Target, a DUF952 domain-containing protein from Alphaproteobacteria: MPLIFKIESESVWREAVATGWYAGADVDRSDGFVHFSTAQQITETAQRHFRGRAGLLAVAFEASDFGDRLVWEPSRGGALFPHLYPAAEGARIGLDPTRALWTMELPLGSDGVPIIPDRILAC

Starting binder, a 77-residue minibinder: MELEIVSKRRAEIEGYYVRYVIGRTEEGLVFFAELYDAETGELVERDEAPFRDYEEFKRHRKEIVRRFRERIAELRR

Modelled complex:
């Protein structure tokens, strides 16, 4: 199973670790599931949605650790993206941050786009 | 025509469960949702909608959940 990644603010992630629950980004809560990217998707995700944003982490997860809550669904452009749903309709979205395998800082490039480290791209 | 299953998931809803399926046909993507009685396992209601983009998919899912909740409320009267 591939690794999957969440780009998130370091401060938001730190708070999630401290409280024991990561409740997703605003778009995740609006959509009703946590959005992730694969290694092949994360560069475009950073370019489209995170341009100009400093203080970001990529948080790595093992897709199989989420069981049937993780679903690969068509998204922008028709490609399959990993989405993490709650088990019950209407339940809060999110995840236990102790499921994270590791994190990596995403520094801004000279063009204002967060740089994806080679370690992530190789996954 | 054949239906290729692209993804599926299951979620609890008020003593029932919903099975969501996305399939691919020669004409495009189709979203199915099936409401089951959790105790008997019997199909209560099925809905389907083709979709072409992500916004249509999200809209269809939310609307179907709303309708299934209404159906459950009717069954419980």
């Amino acid at each position: 199973m591939p690794l999957i990644f969440k780009i998130e603010s370091e401060s938001v992630w730190r708070e999630a670790v401290a409280t024991g629950w990561y409740a997703g980004a605003d778009v995740d809560r609006s959509d009703g599931f946590v959005h992730f990217s694969t290694a092949q998707q994360i560069t475009e995700t950073a370019q489209r949605h995170f341009r100009g944003r400093a203080g970001l982490l990529a948080v790595a997860f093992e897709a199989s650790d989420f069981g049937d809550r993780l679903v690969w669904e068509p998204s922008r452009g028709g490609a399959l993206f990993p989405h993490l749903y709650p088990a019950a309709e209407g339940a809060r979205i999110g995840l236990d941050p102790t499921r994270a395998l590791w994190t990596m800082e995403l520094p801004l490039g000279s063009d204002g786009v967060p740089i994806i480290p080679d370690r992530i791209l190789a996954c | 025509m054949e239906l290729e299953i692209v993804s599926k998931r299951r979620a609890e809803i008020e003593g029932y469960y919903v099975r969501y399926v996305i399939g691919r046909t020669e004409e495009g993507l189709v979203f199915f949702a099936e409401l089951y009685d959790a105790e008997t396992g019997e199909l209560v209601e099925r809905d389907e909608a083709p979709f072409r983009d992500y916004e249509e998919f999200k809209r269809h899912r939310k609307e179907i959940v709303r309708r299934f909740r209404e159906r459950i409320a009717e069954l419980r009267r």

The site on the target includes the loop around Glu89, strand residues such as Val71, Glu73 and Pro74, and a patch around Asp31 and Phe33. The binder meets it with its first three strands and its helix. All structures and outcomes here come from computational prediction, and none has been measured.

Each step mutates the binder and is compared with the parent sequence, meaning the best design so far.

Step 1 pairs Tyr20→Ala with Lys58→Arg, and predicted binding drops sharply. In the parent, Tyr20 on strand 2 hydrogen-bonds to target Glu89, while helix residue Lys58 forms a salt bridge with target Asp31. The variant cannot be placed reliably. Arginine keeps the charge, so the missing tyrosine is the likelier culprit.

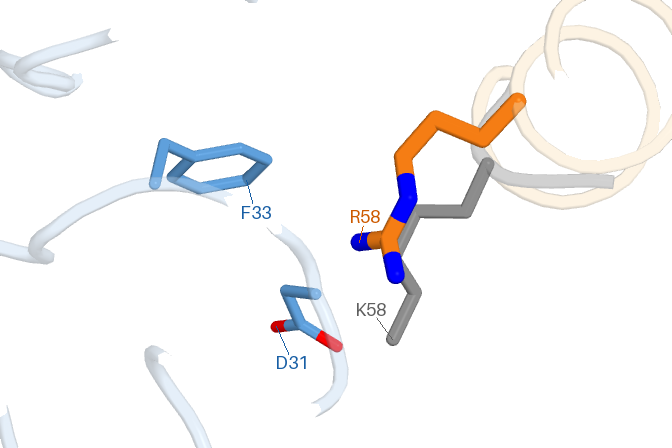
Lys58→Arg laid onto the parent's pose near target Asp31 and Phe33, with the old side chain gray, the new one orange and target residues blue. In every panel, a dashed line is a polar contact in that particular model; the text follows the consensus of the predictions, so the two can differ.

In step 2, Phe32→Ile with Tyr54→Phe strengthens modelled binding. Position 32 on strand 3 has no steady target contact either way. On the helix, Phe54 keeps the tyrosine's contacts with target Phe33, His35, Ser75 and His83. Shedding a hydroxyl may suit this partly aromatic patch, but either mutation could be responsible. Both carry forward.

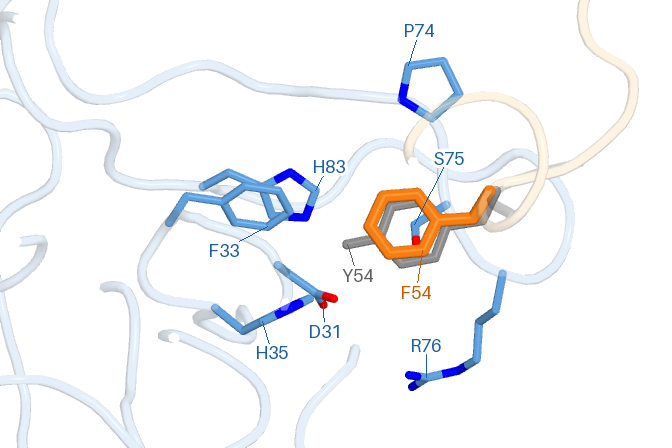
Tyr54→Phe among target Phe33, His35, Ser75 and His83.

Step 3, Arg9→Leu with Tyr20→Lys, computes as strongly negative for binding. Arg9 on strand 1 had rested against target Val71 and Tyr85 and formed a salt bridge with Glu89. The variant has no dependable pose, and a lysine at 20 apparently cannot make up for losing both arginine and tyrosine.

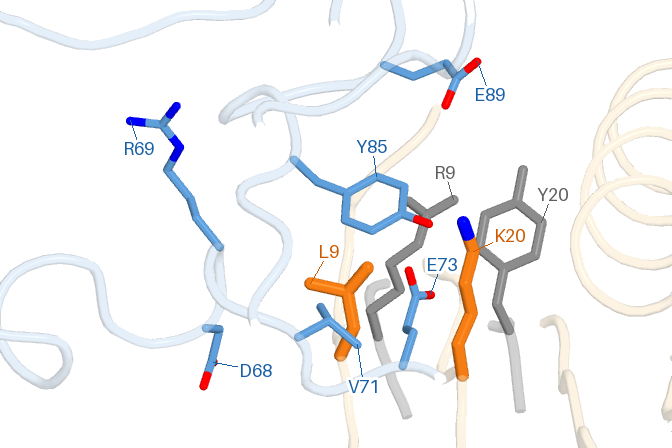
Arg9→Leu and Tyr20→Lys near target Val71, Tyr85 and Glu89.

With Ala11→His and Ile13→Tyr in step 4, predicted affinity decreases steeply. Both original strand 1 residues touch target Glu89, and the variant finds no convincing placement. The rings may be too bulky beside this loop.

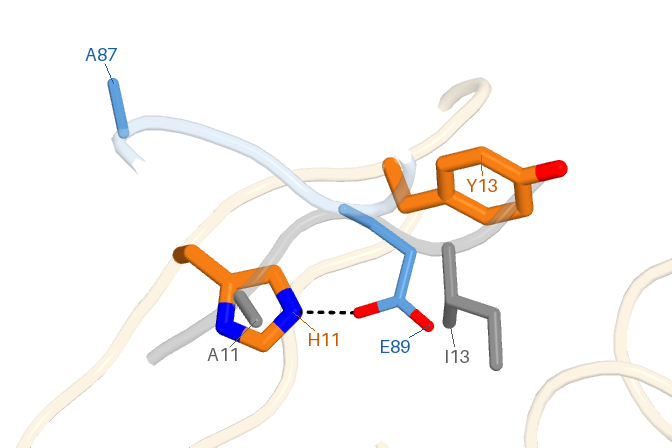
Ala11→His and Ile13→Tyr beside target Ala87 and Glu89.

So here's the deal with step 5, Asp47→Gln plus Lys58→Ile: it is predicted to bind better. Position 47 on strand 4 makes no steady contact. Ile58 gives up the salt bridge but touches both Asp31 and Phe33 on the target, while binder Phe54 trades contact with His83 for Asp31. Nonpolar contact may be worth more here than the charge pair, though removing Asp47's charge could also help. Both mutations stay.

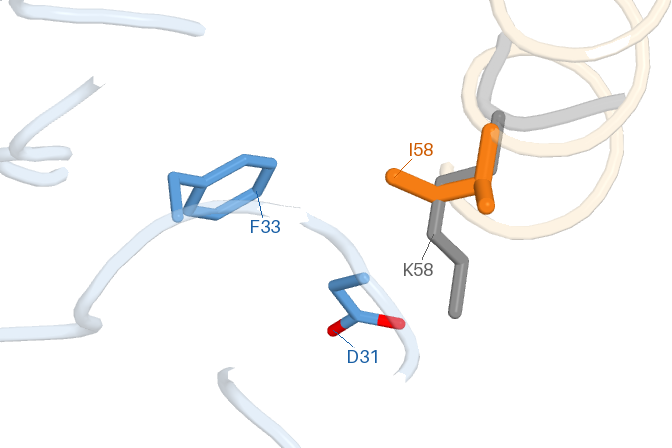
Lys58→Ile next to target Asp31 and Phe33.

Step 6, Arg9→Asn with Tyr20→Asn, greatly reduces predicted engagement. Asn9 retains only target Val71, and Asn20 merely grazes Glu89. Binder Arg61 picks up a salt bridge to Glu89 but loses its hydrogen bond to the Asp31 backbone. Short amides seem to lack the reach needed here.

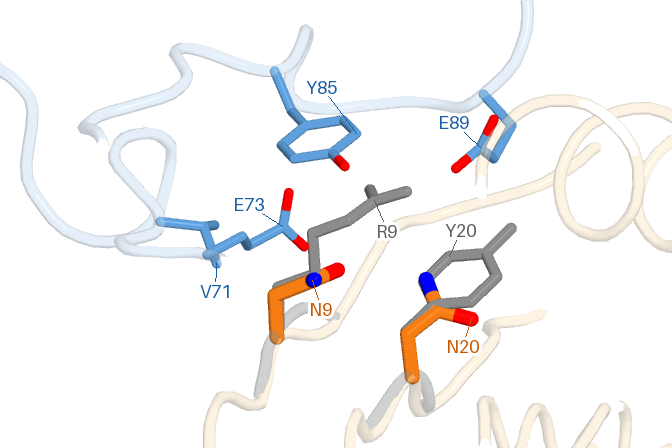
Arg9→Asn and Tyr20→Asn near target Val71, Tyr85 and Glu89.

Glu12→Thr with Phe57→Ile, in step 7, weakens modelled binding severely. Glu12 on strand 1 had made backbone hydrogen bonds with target Ala87 and Glu89, and Phe57 on the helix had brushed Glu73 and Tyr85. With no trustworthy pose for the variant, the contacts cannot say which mutation matters.

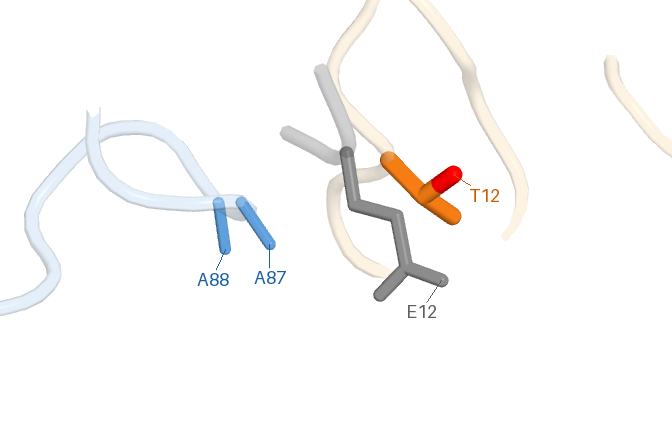
Glu12→Thr laid onto the parent's pose beside target Ala87 and Ala88.

Step 8, Ala11→Ser with Glu12→Val, computes as about flat. Ser11 adds hydrogen bonds to target Glu89, including its backbone. Val12 keeps the backbone bond to Glu89 but loses Ala87 and Ala88, so gains and losses may cancel. That valine is tolerated at 12 casts some suspicion on Phe57→Ile in the previous step. The parent stays.

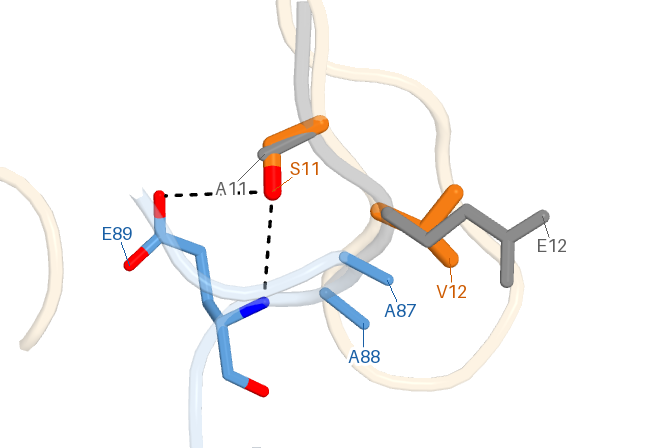
Ala11→Ser and Glu12→Val along target Ala87, Ala88 and Glu89.

In step 9, Arg19→Lys with Asp53→Glu increases predicted affinity. Neither position, on strand 2 and in a loop respectively, steadily touches the target before or after. Binder Phe54 regains target His83, but the contacts offer no clear explanation. Both mutations join the parent.

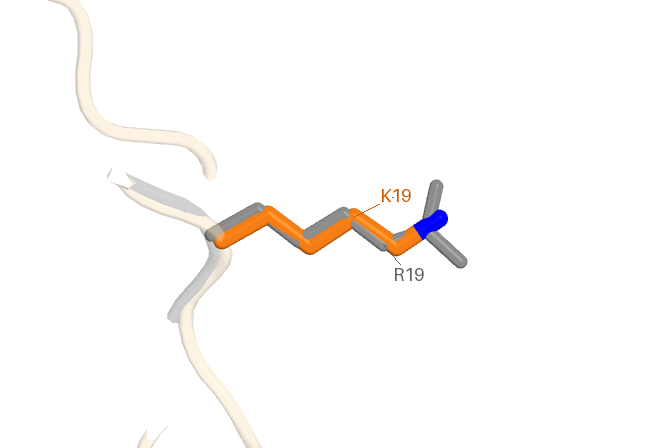
Arg19→Lys, with no target residue close enough to draw.

Step 10, Ile13→Leu, is expected to bind about the same. Leucine lies against target Glu89 as isoleucine does, suggesting that either aliphatic shape fits. The parent keeps Ile13.

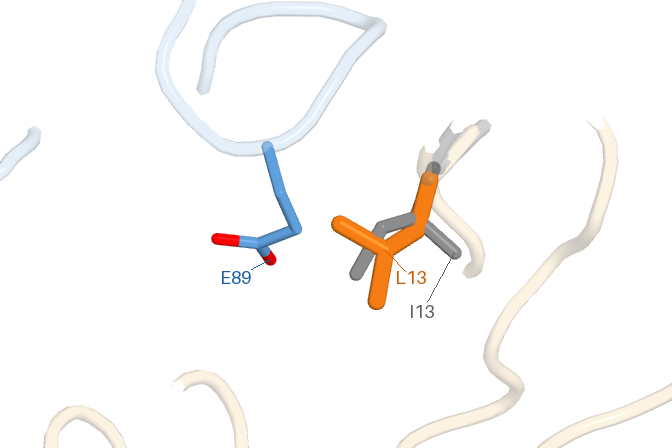
Ile13→Leu beside target Glu89.

Phe54→Leu, step 11, improves predicted engagement. The ring had touched target Asp31, Phe33, His35, Ser75, Arg76 and His83, whereas leucine keeps only Ser75. A salt bridge from binder Glu55 to target Arg76 also disappears. The contacts don't explain the gain, though a smaller side chain might let the helix settle more comfortably. Leu54 carries forward.

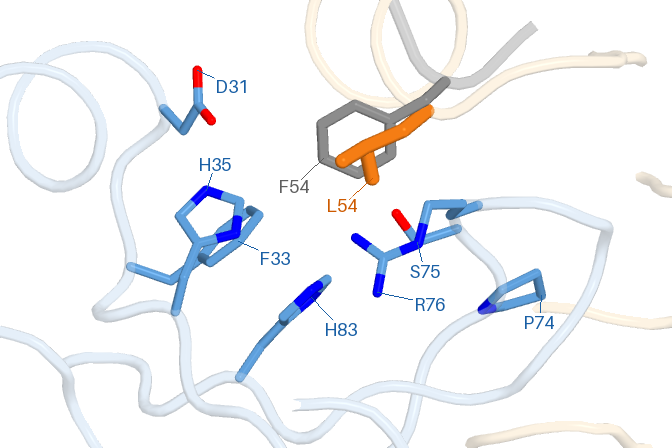
Phe54→Leu near target Phe33, His35, Ser75 and His83.

Step 12, Tyr20→Ala with Arg71→Lys, weakens modelled binding. Binder position 71, on the helix, makes no steady contact either way. Ala20 loses target Glu89, as do binder Ala11 and Arg69, and Glu12 loses its backbone bond to target Ala87. The tyrosine probably helps hold this whole loop against the binder.

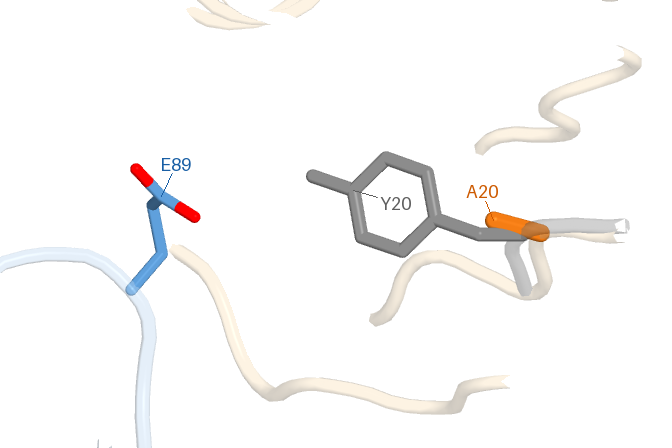
Tyr20→Ala facing target Glu89.

Step 13, Arg9→Thr with Val65→Glu, computes as heavily negative, and no reliable pose emerges. Threonine cannot replace the arginine's salt bridge to target Glu89. Helix residue Val65 also touches Glu89 in the parent, so an acid there may add repulsion.

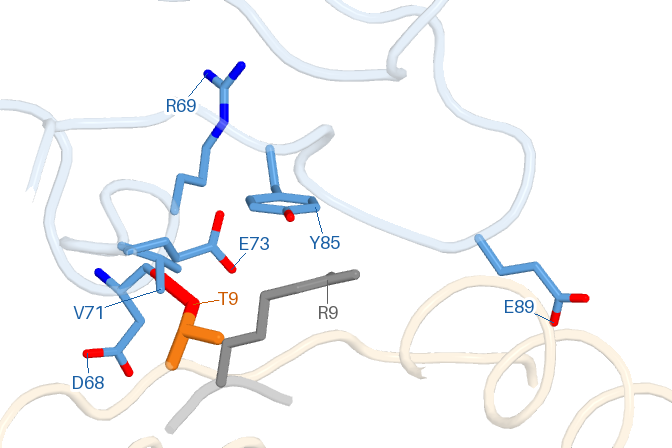
Arg9→Thr near target Val71, Tyr85 and Glu89.

With Ile22→Met and Phe57→Val in step 14, predicted affinity falls a long way. Met22 on strand 2 still touches target Glu73 and Pro74, but Val57 no longer reaches Glu73, and binder Leu29 loses Pro74. This echoes step 7 and suggests the ring at 57 matters, although it is never changed alone.

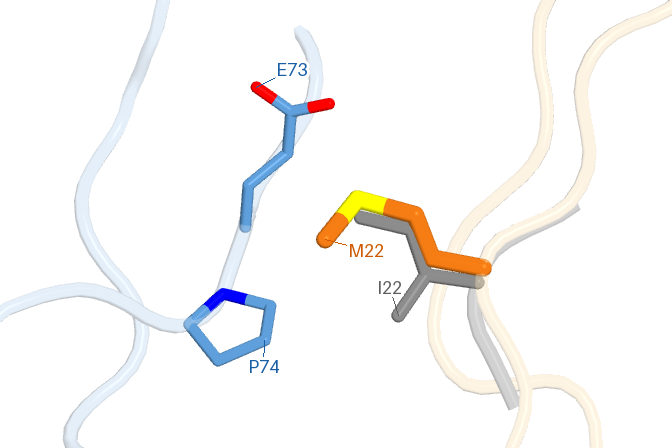
Ile22→Met against target Glu73 and Pro74.

Step 15, Leu54→Val with Ile58→Gly, is expected to bind much worse. Val54 still touches target Ser75, but Gly58 loses Asp31 and Phe33. Glycine leaves that patch uncovered and may loosen the helix, though valine could share the blame.

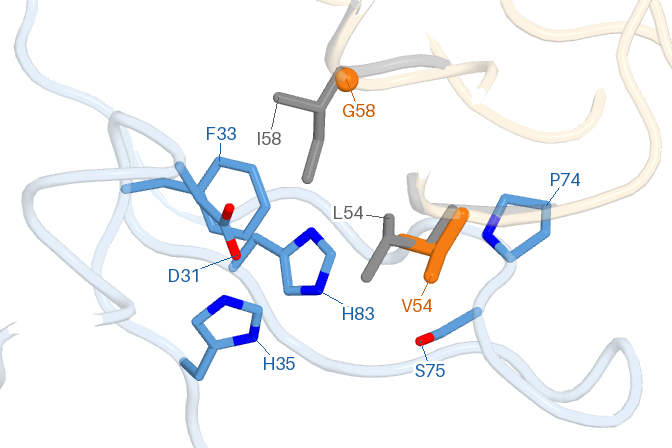
Leu54→Val and Ile58→Gly near target Asp31, Phe33 and Ser75.

In step 16, Arg9→Phe sharply reduces predicted engagement. The ring keeps target Val71 and Tyr85 but cannot form the Glu89 salt bridge. As in step 6, binder Arg61 turns to Glu89 and lets go of the Asp31 backbone. This single mutation suggests that nonpolar contact at 9 is not enough without the arginine's charged tip.

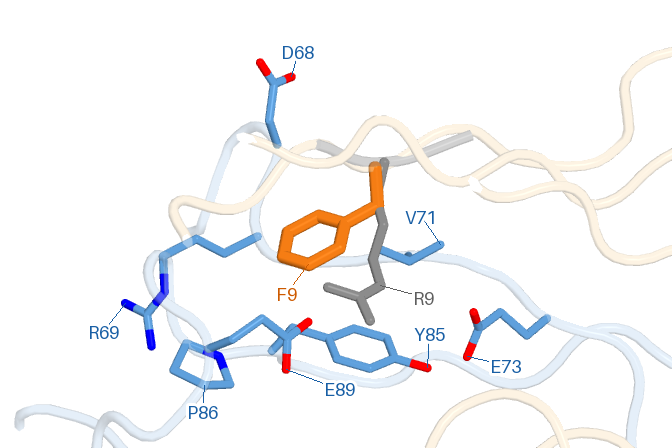
Arg9→Phe near target Val71, Tyr85 and Glu89.

Step 17, Ala11→Val, greatly weakens modelled binding. Valine touches target Ala88 as well as Glu89, but binder Glu12 loses Ala88 and its backbone bond to Ala87. The branched side chain probably nudges the loop away, which fits serine being tolerated here and the histidine variant faring poorly.

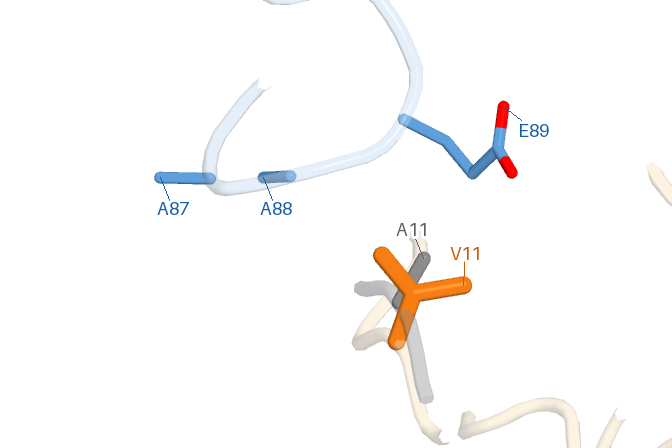
Ala11→Val beside target Ala87, Ala88 and Glu89.

The best design overall comes from step 11 and carries Arg19→Lys, Phe32→Ile, Asp47→Gln, Asp53→Glu, Tyr54→Leu and Lys58→Ile. It is predicted to bind far better than the start, with a confidently modelled interface.

Final binder: MELEIVSKRRAEIEGYYVKYVIGRTEEGLVFIAELYDAETGELVERQEAPFRELEEFIRHRKEIVRRFRERIAELRR

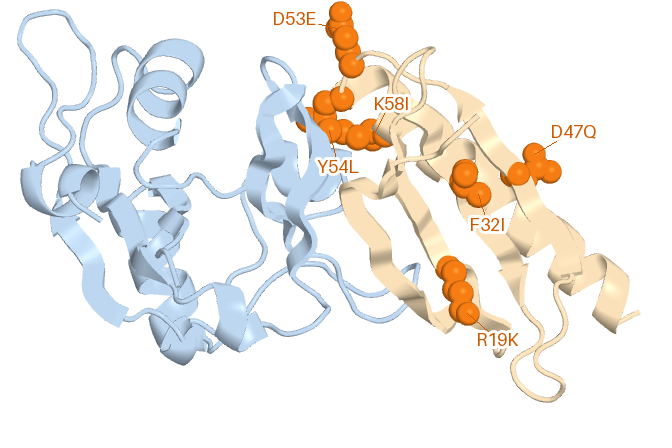
The final complex, with the target pale blue, the binder pale orange and side chains that differ from the start as orange spheres.

The predictions favor a binder that surrounds target Glu89, with Arg9 supplying a salt bridge, Tyr20 a hydrogen bond and position 12 backbone pairing. Position 11 should stay small, as alanine or perhaps serine, and position 13 accepts isoleucine or leucine. Keeping Val65 nonpolar looks prudent, as does retaining Ile22 and Phe57 against target Glu73.

On the helix, the predictions favor medium aliphatic side chains: leucine at 54 beside target Ser75, and isoleucine at 58 over Asp31 and Phe33. They argue against replacing Arg9 or Tyr20 and against bulk at 11 and, less certainly, against shrinking 57 or 58. Judge extra contacts by what they displace, since Val11 gains a neighbor and fares much worse while Leu54 sheds neighbors and fares better.